The target is the bacterial Holliday junction branch migration complex subunit RuvA.

Target sequence: MIAILEGTLIDPGPHAVVMVGGLGLQVQVSGLAAETLPRVGESVRLWTHLSVREDAWSLYGFPDPGEREMFRLLISVSGIGPKVAMGMLSRATAAAIAGHLAAGDERALAALPGIGKKSAARLVVELGRRVPTLSTDGAGGVMASGGPLYEAVAVLGAMGLPATAAENALRRAREQDAELETDLERWVKAALRHI

Starting nanobody, numbered sequentially along the chain: QVQLVESGGGLVQAGGSLRLSCAASGYSISGLDMGWFRQAPGKEREGVAAMYGYSGSTLYADSVKGRFTISRDKGKNTVYLQMDSLKPEDTATYYCAAKYIFSPSNEYTHWGQGTQVTVSS

Backbone model:
Amino acid sequence: MIAILEGTLIDPGPHAVVMVGGLGLQVQVSGLAAETLPRVGESVRLWTHLSVREDAWSLYGFPDPGEREMFRLLISVSGIGPKVAMGMLSRATAAAIAGHLAAGDERALAALPGIGKKSAARLVVELGRRVPTLSTDGAGGVMASGGPLYEAVAVLGAMGLPATAAENALRRAREQDAELETDLERWVKAALRHI
Amino acid sequence: QVQLVESGGGLVQAGGSLRLSCAASGYSISGLDMGWFRQAPGKEREGVAAMYGYSGSTLYADSVKGRFTISRDKGKNTVYLQMDSLKPEDTATYYCAAKYIFSPSNEYTHWGQGTQVTVSS
């Protein structure tokens, strides 16, 4: 819903306030990102994720789309909510987390706040193949934001499908028509035939 | 003030490879969103590849996906463009450009002088 927030920084993070046309919007940023925010009174742009629950609206802010994409990947895993995901991003950048996931490094993941052995193992199983589109600095790999599969899983997740079921359905549809991954709407519609 | 210096351009045969370098000074590349742009004679400047300074996430033009790779070395404060499987249509002047992370503007505000890449058939 709210994808980008531009305004004047009024309060620093992690519970930042950005003034937009007379409205002060509270935006949660990771502890690591908060250390890189400009000075109070300066202009800022954040990529955002709105979380809507029965009793609260929470706006999460990120320095770039790659961080937001990692946040969305993390919360797609059972047992990983927005608070835990922001805690992980407060200790490591998206690139560092992507590196741990790609390497299957469960111990490095379990060292992050709120992540135990079970959650670390689940993260590797569910996200390890999806994260090859992200790489660490200086690694010489190709790094791309999220990839089509991640976007399609997120759409099906918003419709109520578990991430594993969504991924399986999307892969089955792609096996029948490889061109589907170039058109998000068509891919999602085709995947619904395989659940 | 951020200054960007490109190097590594030259003449190469089709199918060959070339690596461009963009040395930044005056600011850490971790605080800069950086990109490679190119302009062929008589054409508009176009984006080729970009990297977000905070996350290291990358973007590529469709015409270069799978052939070009943007990377960086924070220790040398340098961004690279590895160009493989070069085609004559890749012939252009290549520019490194930067903008500050968190900047509201989508425009790259700092530009290098450019380096020529020529791909012969």

All structures and binding outcomes here are computed predictions, with no measurements behind them.

## Variant 1: Y52F, F102N

Combining Y52F in CDR2 with F102N in CDR3 is predicted to weaken binding greatly relative to the starting design, which remains the template. There, binder Tyr52 rests against target Asp64 and Pro65, while binder Phe102 sits in a largely nonpolar pocket formed by target Thr36, Leu37, Pro38, Val44, Leu46 and Pro63. A small, polar asparagine probably suits this pocket poorly, but the variant has no reliable pose and the two mutations are not separated.

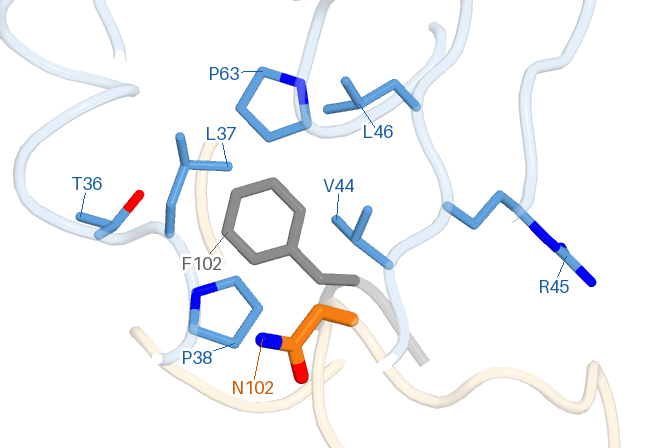
F102N overlaid on the template pose, with the old side chain gray, the new one orange and target residues, including Leu37, Val44 and Leu46, blue. The close-ups each come from a single predicted structure, whose polar contacts are dashed; the text counts only contacts that most of the models share.

## Variant 2: Y52Q, Y54F

With Y52Q and Y54F, both in CDR2, predicted affinity is much lower. In the template, Tyr54 touches target Ala33, Pro63 and Glu67 and hydrogen-bonds to the Ala33 backbone. Phenylalanine lacks the hydroxyl for such a bond, and glutamine removes the ring at position 52. Either loss could matter, and the new contacts cannot be assigned with confidence.

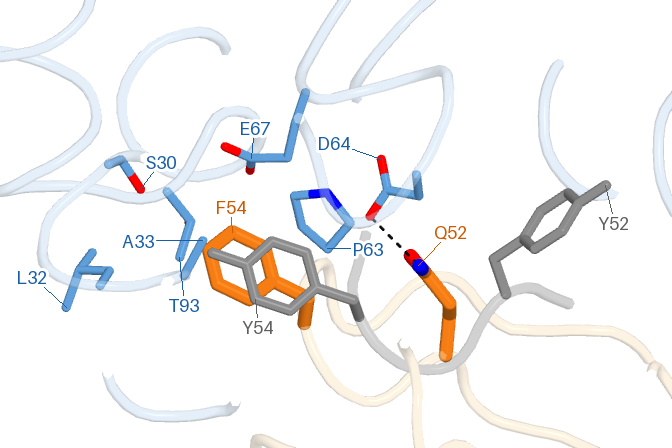
Y54F and Y52Q near target Ala33, Pro63, Asp64 and Glu67.

## Variant 3: Y52L, Y54W, S57R, T58V

The CDR2 mutations Y52L, Y54W, S57R and T58V give a far poorer predicted binder. Template Ser57 only grazes target Gly66 and Leu134, and binder Thr58 has no lasting contact. Replacement of the two well-engaged tyrosines is therefore a plausible cause, although no dependable pose supports this inference.

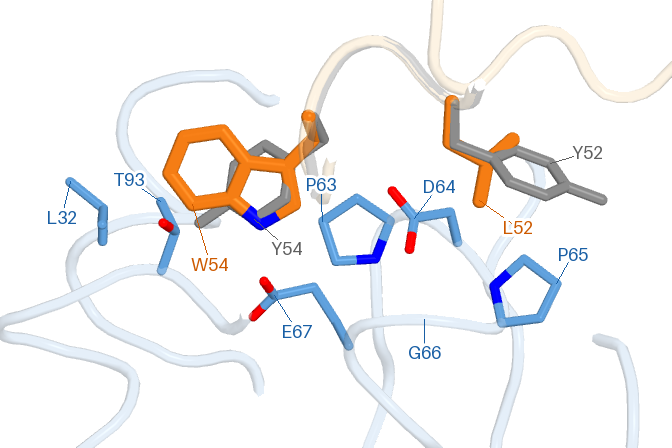
Y54W and Y52L overlaid on the template pose beside target Pro63, Asp64, Pro65 and Glu67.

## Variant 4: Y52L, S57G, S103G, N106T

Predicted affinity decreases sharply with Y52L, S57G, S103G and N106T. In the template's CDR3, Asn106 hydrogen-bonds to target Arg45, which binder Ser103 also brushes. The variant alters both residues, removes the Tyr52 ring and adds glycines that may loosen the loops. Its placement is too uncertain to distinguish these effects.

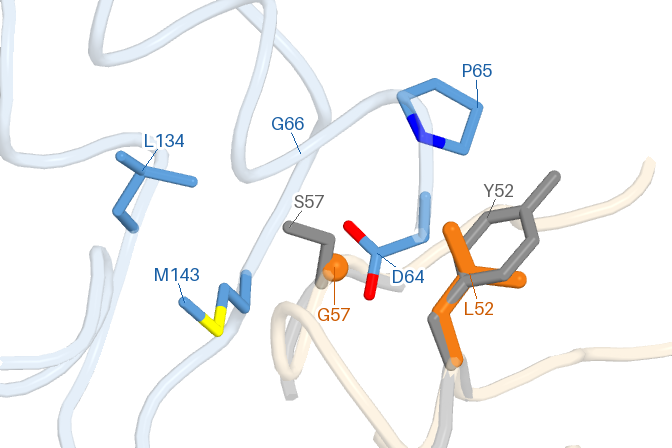
Y52L and S57G overlaid on the template pose near target Asp64, Pro65, Gly66 and Leu134.

## Variant 5: S55F, G56F, S57I, T58R

The set S55F, G56F, S57I and T58R is predicted to be very harmful. Template Ser55 hydrogen-bonds to target Asp64 through both backbone and side chain, and lies against target Gly66 and Glu67. Phenylalanine removes the serine hydroxyl, and a run of larger residues may crowd or distort CDR2, but no credible pose emerges to show this.

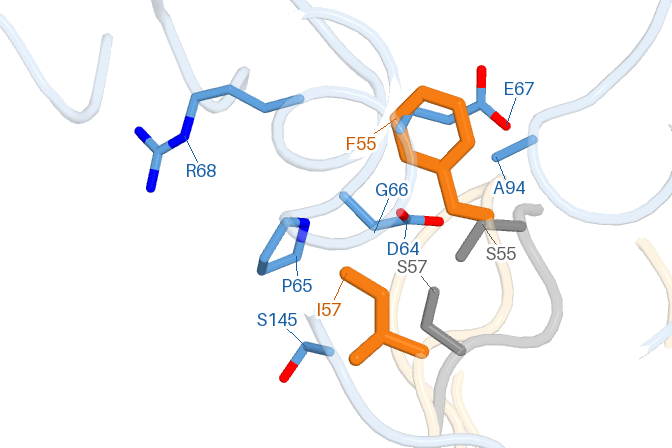
S55F and S57I overlaid on the template pose near target Asp64, Gly66, Glu67 and Ala94.

## Variant 6: Y54L, S55G

Together, Y54L and S55G are predicted to be harmless but bring no gain, so the template stays. The binder adopts a different pose, in which Leu54 meets target Leu32, Ala33, Pro63 and Glu67 and bonds through its backbone to Asp64. Binder Gly55 loses the serine's bonds to Asp64 and only skims target Thr93 and Ala95. The gains may offset the losses, suggesting that position 54 need not be aromatic.

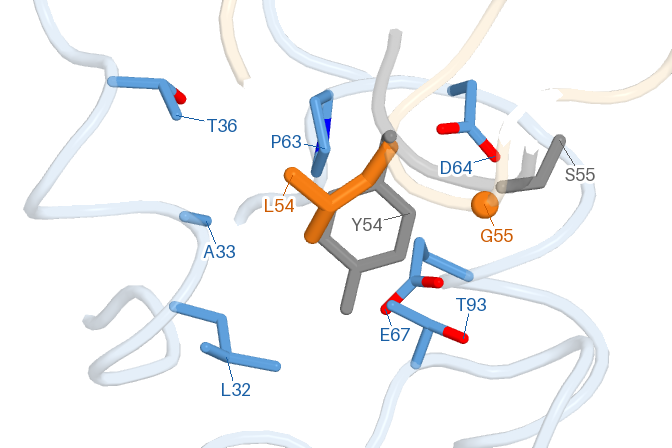
Y54L and S55G near target Leu32, Ala33, Pro63 and Asp64, with the template overlaid on the new pose.

## Variant 7: T58I, L59K, F102W, N106P

Predicted affinity increases with T58I, L59K, F102W and N106P, and this variant becomes the template. Binder Trp102 keeps the backbone hydrogen bond that phenylalanine makes with target Arg45, reaches further to target Val29, Ala33 and Phe62, and hydrogen-bonds to the side chain and backbone of Thr36. An indole offers a broad nonpolar face and an NH donor, which suits a hydrophobic pocket with a polar edge.

Binder positions 58 and 59 still make no steady contact. Pro106 gives up the asparagine's bond to target Arg45, and framework Arg72 loses its backbone bond to target Gly138. Trp102 is the likeliest source of the gain, though it is not isolated here.

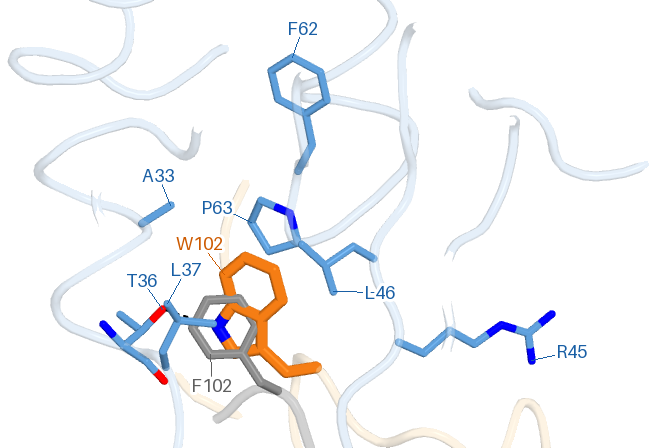
F102W among target Ala33, Thr36, Leu37, Arg45, Leu46, Phe62 and Pro63.

## Variant 8: Y52I, I58T, K59L, P106Y

Introducing Y52I and P106Y with the reversions I58T and K59L yields a poorer predicted binder than the new template. The pose changes, and binder residue 52 leaves target Asp64 and Pro65 for Ala154. Binder Leu59 meets target Val155, while binder Tyr106 hydrogen-bonds to target Arg45 and touches Ala163. These contacts apparently do not compensate for the displaced CDR2.

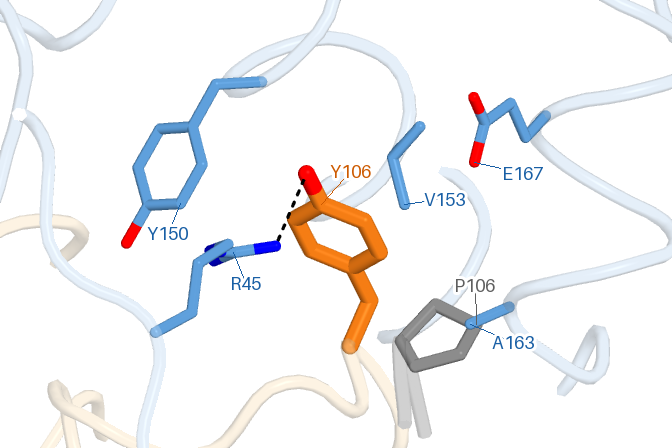
P106Y near target Arg45, Tyr150 and Ala163, with the template overlaid on the new pose.

## Variant 9: Y52I

On its own, Y52I is predicted to weaken binding. Isoleucine does not maintain the tyrosine's contact with target Asp64 and Pro65. As the pose shifts, binder Tyr54 and Ser55 lose hydrogen bonds to target Ala33 and Asp64, respectively, although binder Tyr27 and Trp102 gain contacts. The shorter, branched side chain seems unable to keep CDR2 seated.

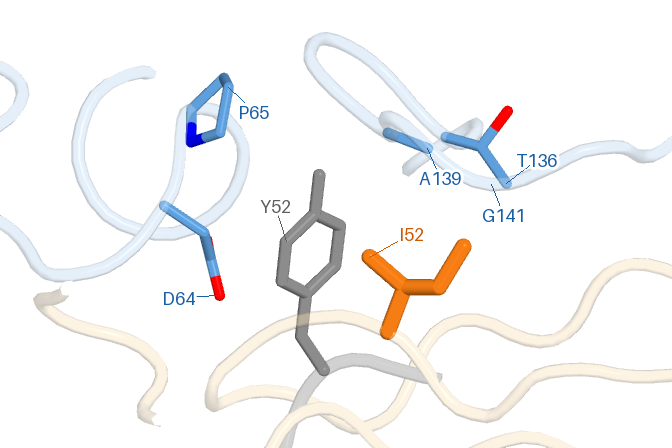
Y52I with target Asp64, Pro65 and Thr136.

## Variant 10: Y52D

Predicted affinity is lower with Y52D. Where the ring lay against target Asp64 and Pro65, a carboxylate now sits close to the negative charge of Asp64. The binder shifts, and its Ser55 loses its hydrogen bonds to that residue. Charge repulsion probably accompanies the cost of removing the ring.

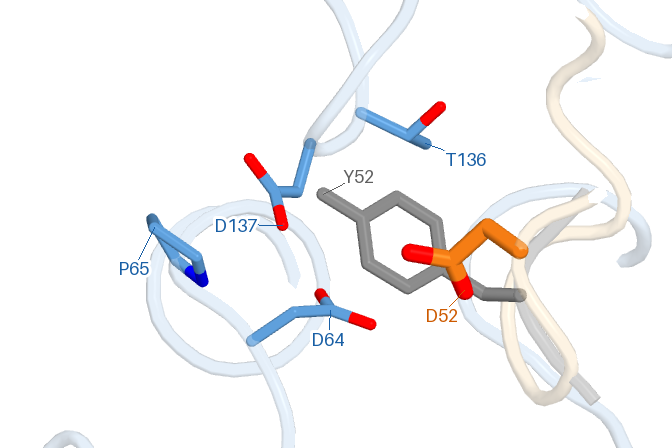
Y52D with target Asp64, Pro65, Thr136 and Asp137.

## Variant 11: Y54M

Y54M is predicted to be helpful and is carried into the template. Methionine retains the tyrosine's contacts with target Leu32, Ala33, Thr36, Pro63 and Glu67, but not its hydrogen bond to Ala33. In the shifted pose, binder Trp102 loses target Val29, but binder Asp33 reaches target Val142, framework Phe37 meets target Ser145, and framework Glu44 forms a salt bridge with target Arg174. A flexible nonpolar chain may fill the same patch while letting more of the nanobody settle onto the target.

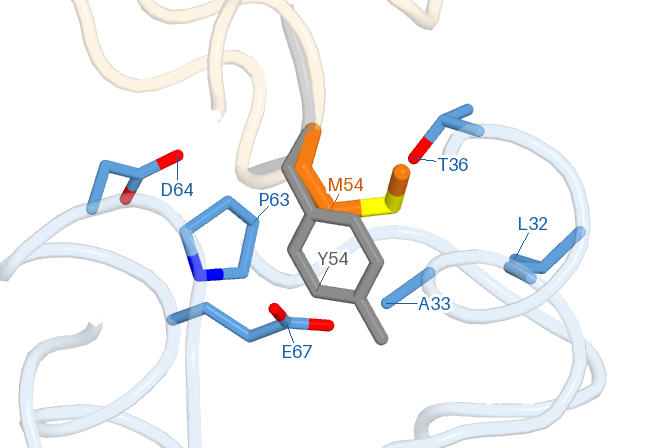
Y54M near target Leu32, Ala33, Thr36 and Pro63, with the preceding template overlaid on the new pose.

## Variant 12: P104A

With P104A in CDR3, predicted affinity decreases. Proline lies across the target strand residues Glu6, Ser43, Val44 and Arg45, whereas alanine reaches only Glu6. The proline ring probably contributes both contact surface and loop rigidity close to binder Trp102.

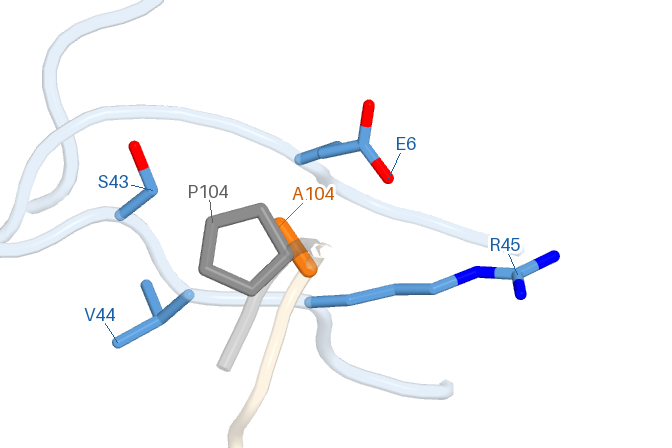
P104A beside target Glu6, Ser43, Val44 and Arg45.

## Variant 13: Y52F

The single mutation Y52F is predicted to be harmful. The ring still touches target Asp64 and Pro65 but no longer Val142. The pose shifts, separating binder Asp33 and Lys59 from target Val142 and binder Ala50 from target Met143. Since only the hydroxyl is removed, that group appears to help hold the binder against this target loop.

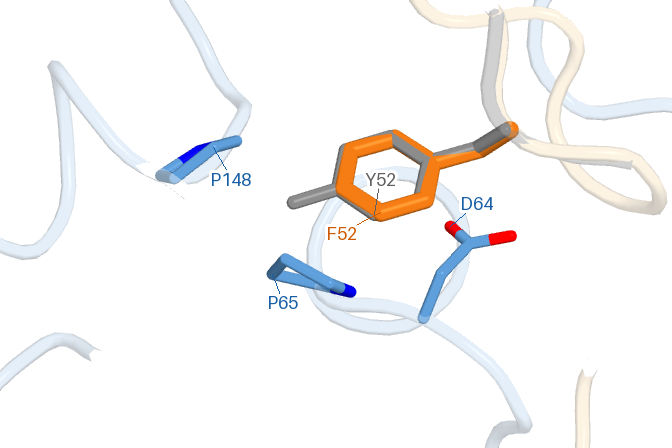
Y52F near target Asp64, Pro65 and Pro148, with the template overlaid on the new pose.

## Variant 14: W102L

W102L makes a much poorer predicted binder. Leucine stays in the pocket and keeps the backbone bond to target Arg45, but loses target Ala33, Pro38 and Phe62 and the hydrogen bonds to Thr36. The binder also moves, breaking the salt bridge between its Glu44 and target Arg174. Hydrophobicity alone seems insufficient here, which supports a role for the indole's size and NH group.

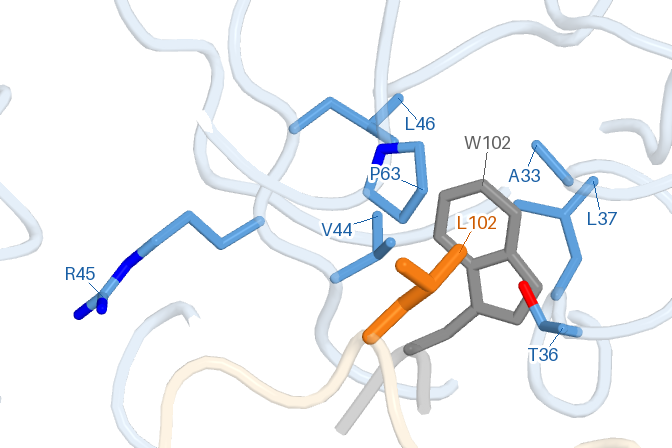
W102L among target Thr36, Leu37, Val44, Arg45, Leu46 and Pro63.

## Variant 15: Y52L

For Y52L alone, predicted affinity is lower. Tyrosine spans target Asp64, Pro65 and Val142, while leucine finds no persistent partner. In the shifted pose, binder Met54 gains a backbone bond to target Asp64, but binder Asp33 and Ala50 lose target Val142 and the framework Glu44 salt bridge breaks. As with isoleucine, an aliphatic chain appears to be a poor substitute for the phenol ring.

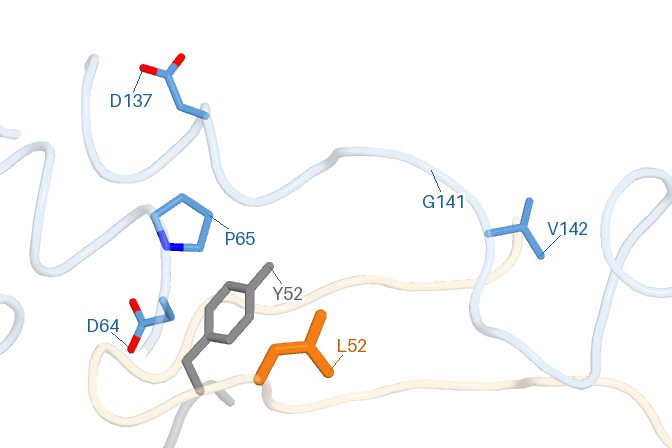
Y52L with target Asp64, Pro65, Asp137 and Val142.

## Variant 16: D33Y, A50W

D33Y in CDR1 and A50W in CDR2 are together predicted to weaken binding severely. Both original residues touch target Val142, and Ala50 also touches Met143. Although D33Y removes a negative charge near target Asp64, the tyrosine makes only glancing contacts and the tryptophan has no stable ones. The pose shifts, costing binder Phe37, Glu44 and Tyr52 contacts as well. The two large rings may be too bulky to fit here together.

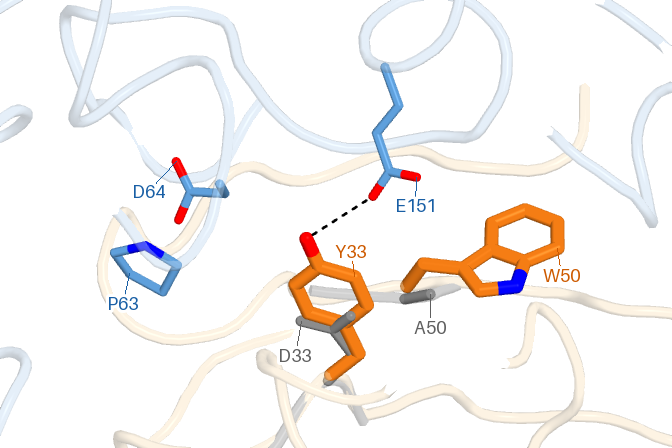
D33Y and A50W near target Pro63, Asp64 and Glu151, with the template overlaid on the new pose.

## Variant 17: G31A, S57F

G31A in CDR1 and S57F in CDR2 give a better predicted binder, which becomes the template. Whereas Ser57 only brushes the target, Phe57 nestles among target Gly66, Ala94, Ala95, Ala98, Leu134 and Thr136, a mostly nonpolar surface suited to a phenyl ring. Binder Ala31 firms up a marginal contact with target Thr36. These gains seem to outweigh lost contacts between binder Ser55 and target Gly66 and between binder Lys59 and target Val142. Phe57 may contribute more, but neither mutation is tested alone.

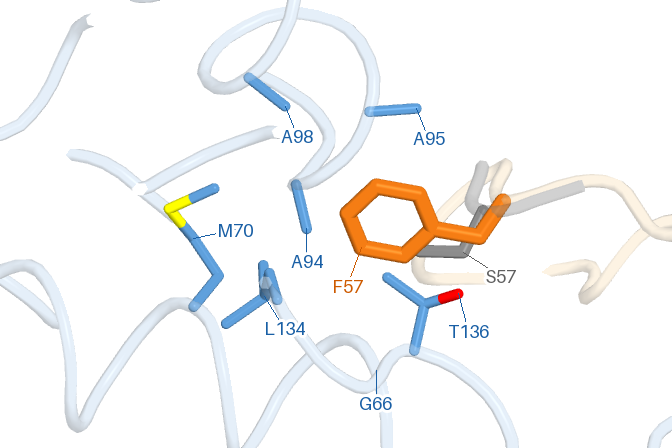
S57F among target Gly66, Ala94, Ala95, Ala98, Leu134 and Thr136.

## Variant 18: A50W, Y100V, W102Y, Y108M

Predicted affinity decreases with A50W, Y100V, W102Y and Y108M, and the template is kept. In a shifted pose, binder Tyr102 retains much of the pocket but loses target Phe62 and trades the bond to the Thr36 backbone for one to the Ala33 backbone. Binder Val100 lacks the tyrosine's bond to target Thr36 and its contact with Pro38. Binder residue 108 gives up its bond to target Val142 and touches Leu184 instead. Binder Trp50 still meets target Val142 and Met143, so the CDR3 losses are a plausible cause, though the four effects cannot be separated.

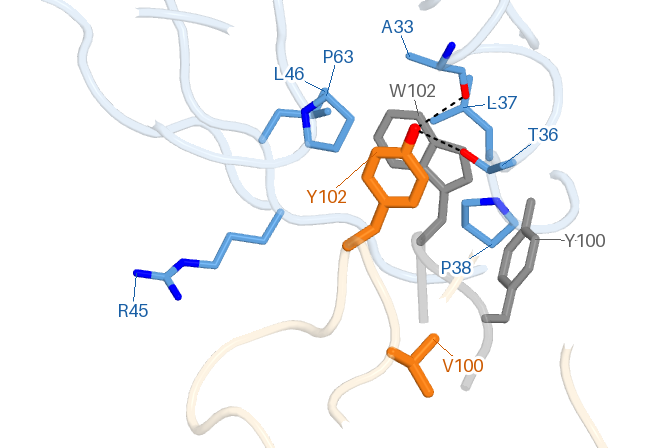
W102Y and Y100V near target Ala33, Thr36, Pro38 and Arg45.

## Final design and target preferences

Variant 17 is the best design overall, with much higher predicted affinity than the starting nanobody and a confidently modelled interface. It carries G31A, Y54M, S57F, T58I, L59K, F102W and N106P.

Final sequence: QVQLVESGGGLVQAGGSLRLSCAASGYSISALDMGWFRQAPGKEREGVAAMYGMSGFIKYADSVKGRFTISRDKGKNTVYLQMDSLKPEDTATYYCAAKYIWSPSPEYTHWGQGTQVTVSS

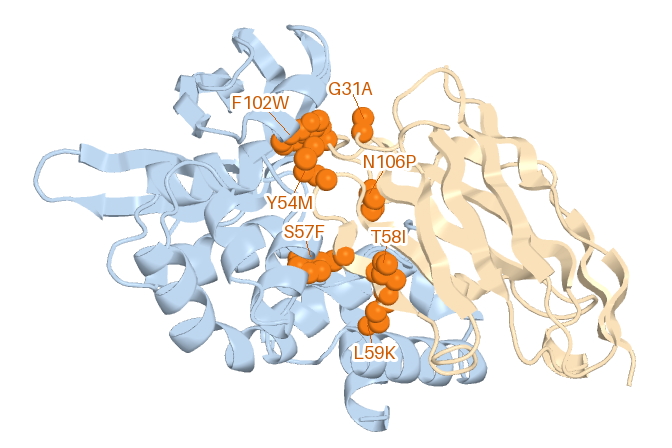
The final complex, with the target pale blue, the binder pale orange and side chains that differ from the start as orange spheres.

In CDR3, the predictions favor tryptophan at position 102, filling the pocket around target Leu37, Leu46 and Pro63 while hydrogen-bonding to Thr36. Proline is preferred to alanine at binder position 104, against the target's strands. Binder Tyr100 and Tyr108 bond to the target backbone, although their individual value is untested.

In CDR2, the predictions favor tyrosine at position 52, which in the final model lies against target Asp64, Pro65 and Val142 and hydrogen-bonds to Asp137. They also favor a flexible nonpolar residue at binder position 54 and, on evidence from a paired mutation, phenylalanine at 57 with alanine at 31. Binder Ser55 supplies hydrogen bonds to target Asp64, though glycine is tolerated there alongside binder Leu54. Framework Glu44 extends the modelled interface through salt bridges with target Arg171 and Arg174.

The predictions disfavor shrinking binder residue 102, enlarging positions 33 and 50 together, and loading all of positions 55 to 58 with bulky residues. They also argue against replacing binder Tyr52, whether with an aliphatic chain, an acidic residue or even phenylalanine.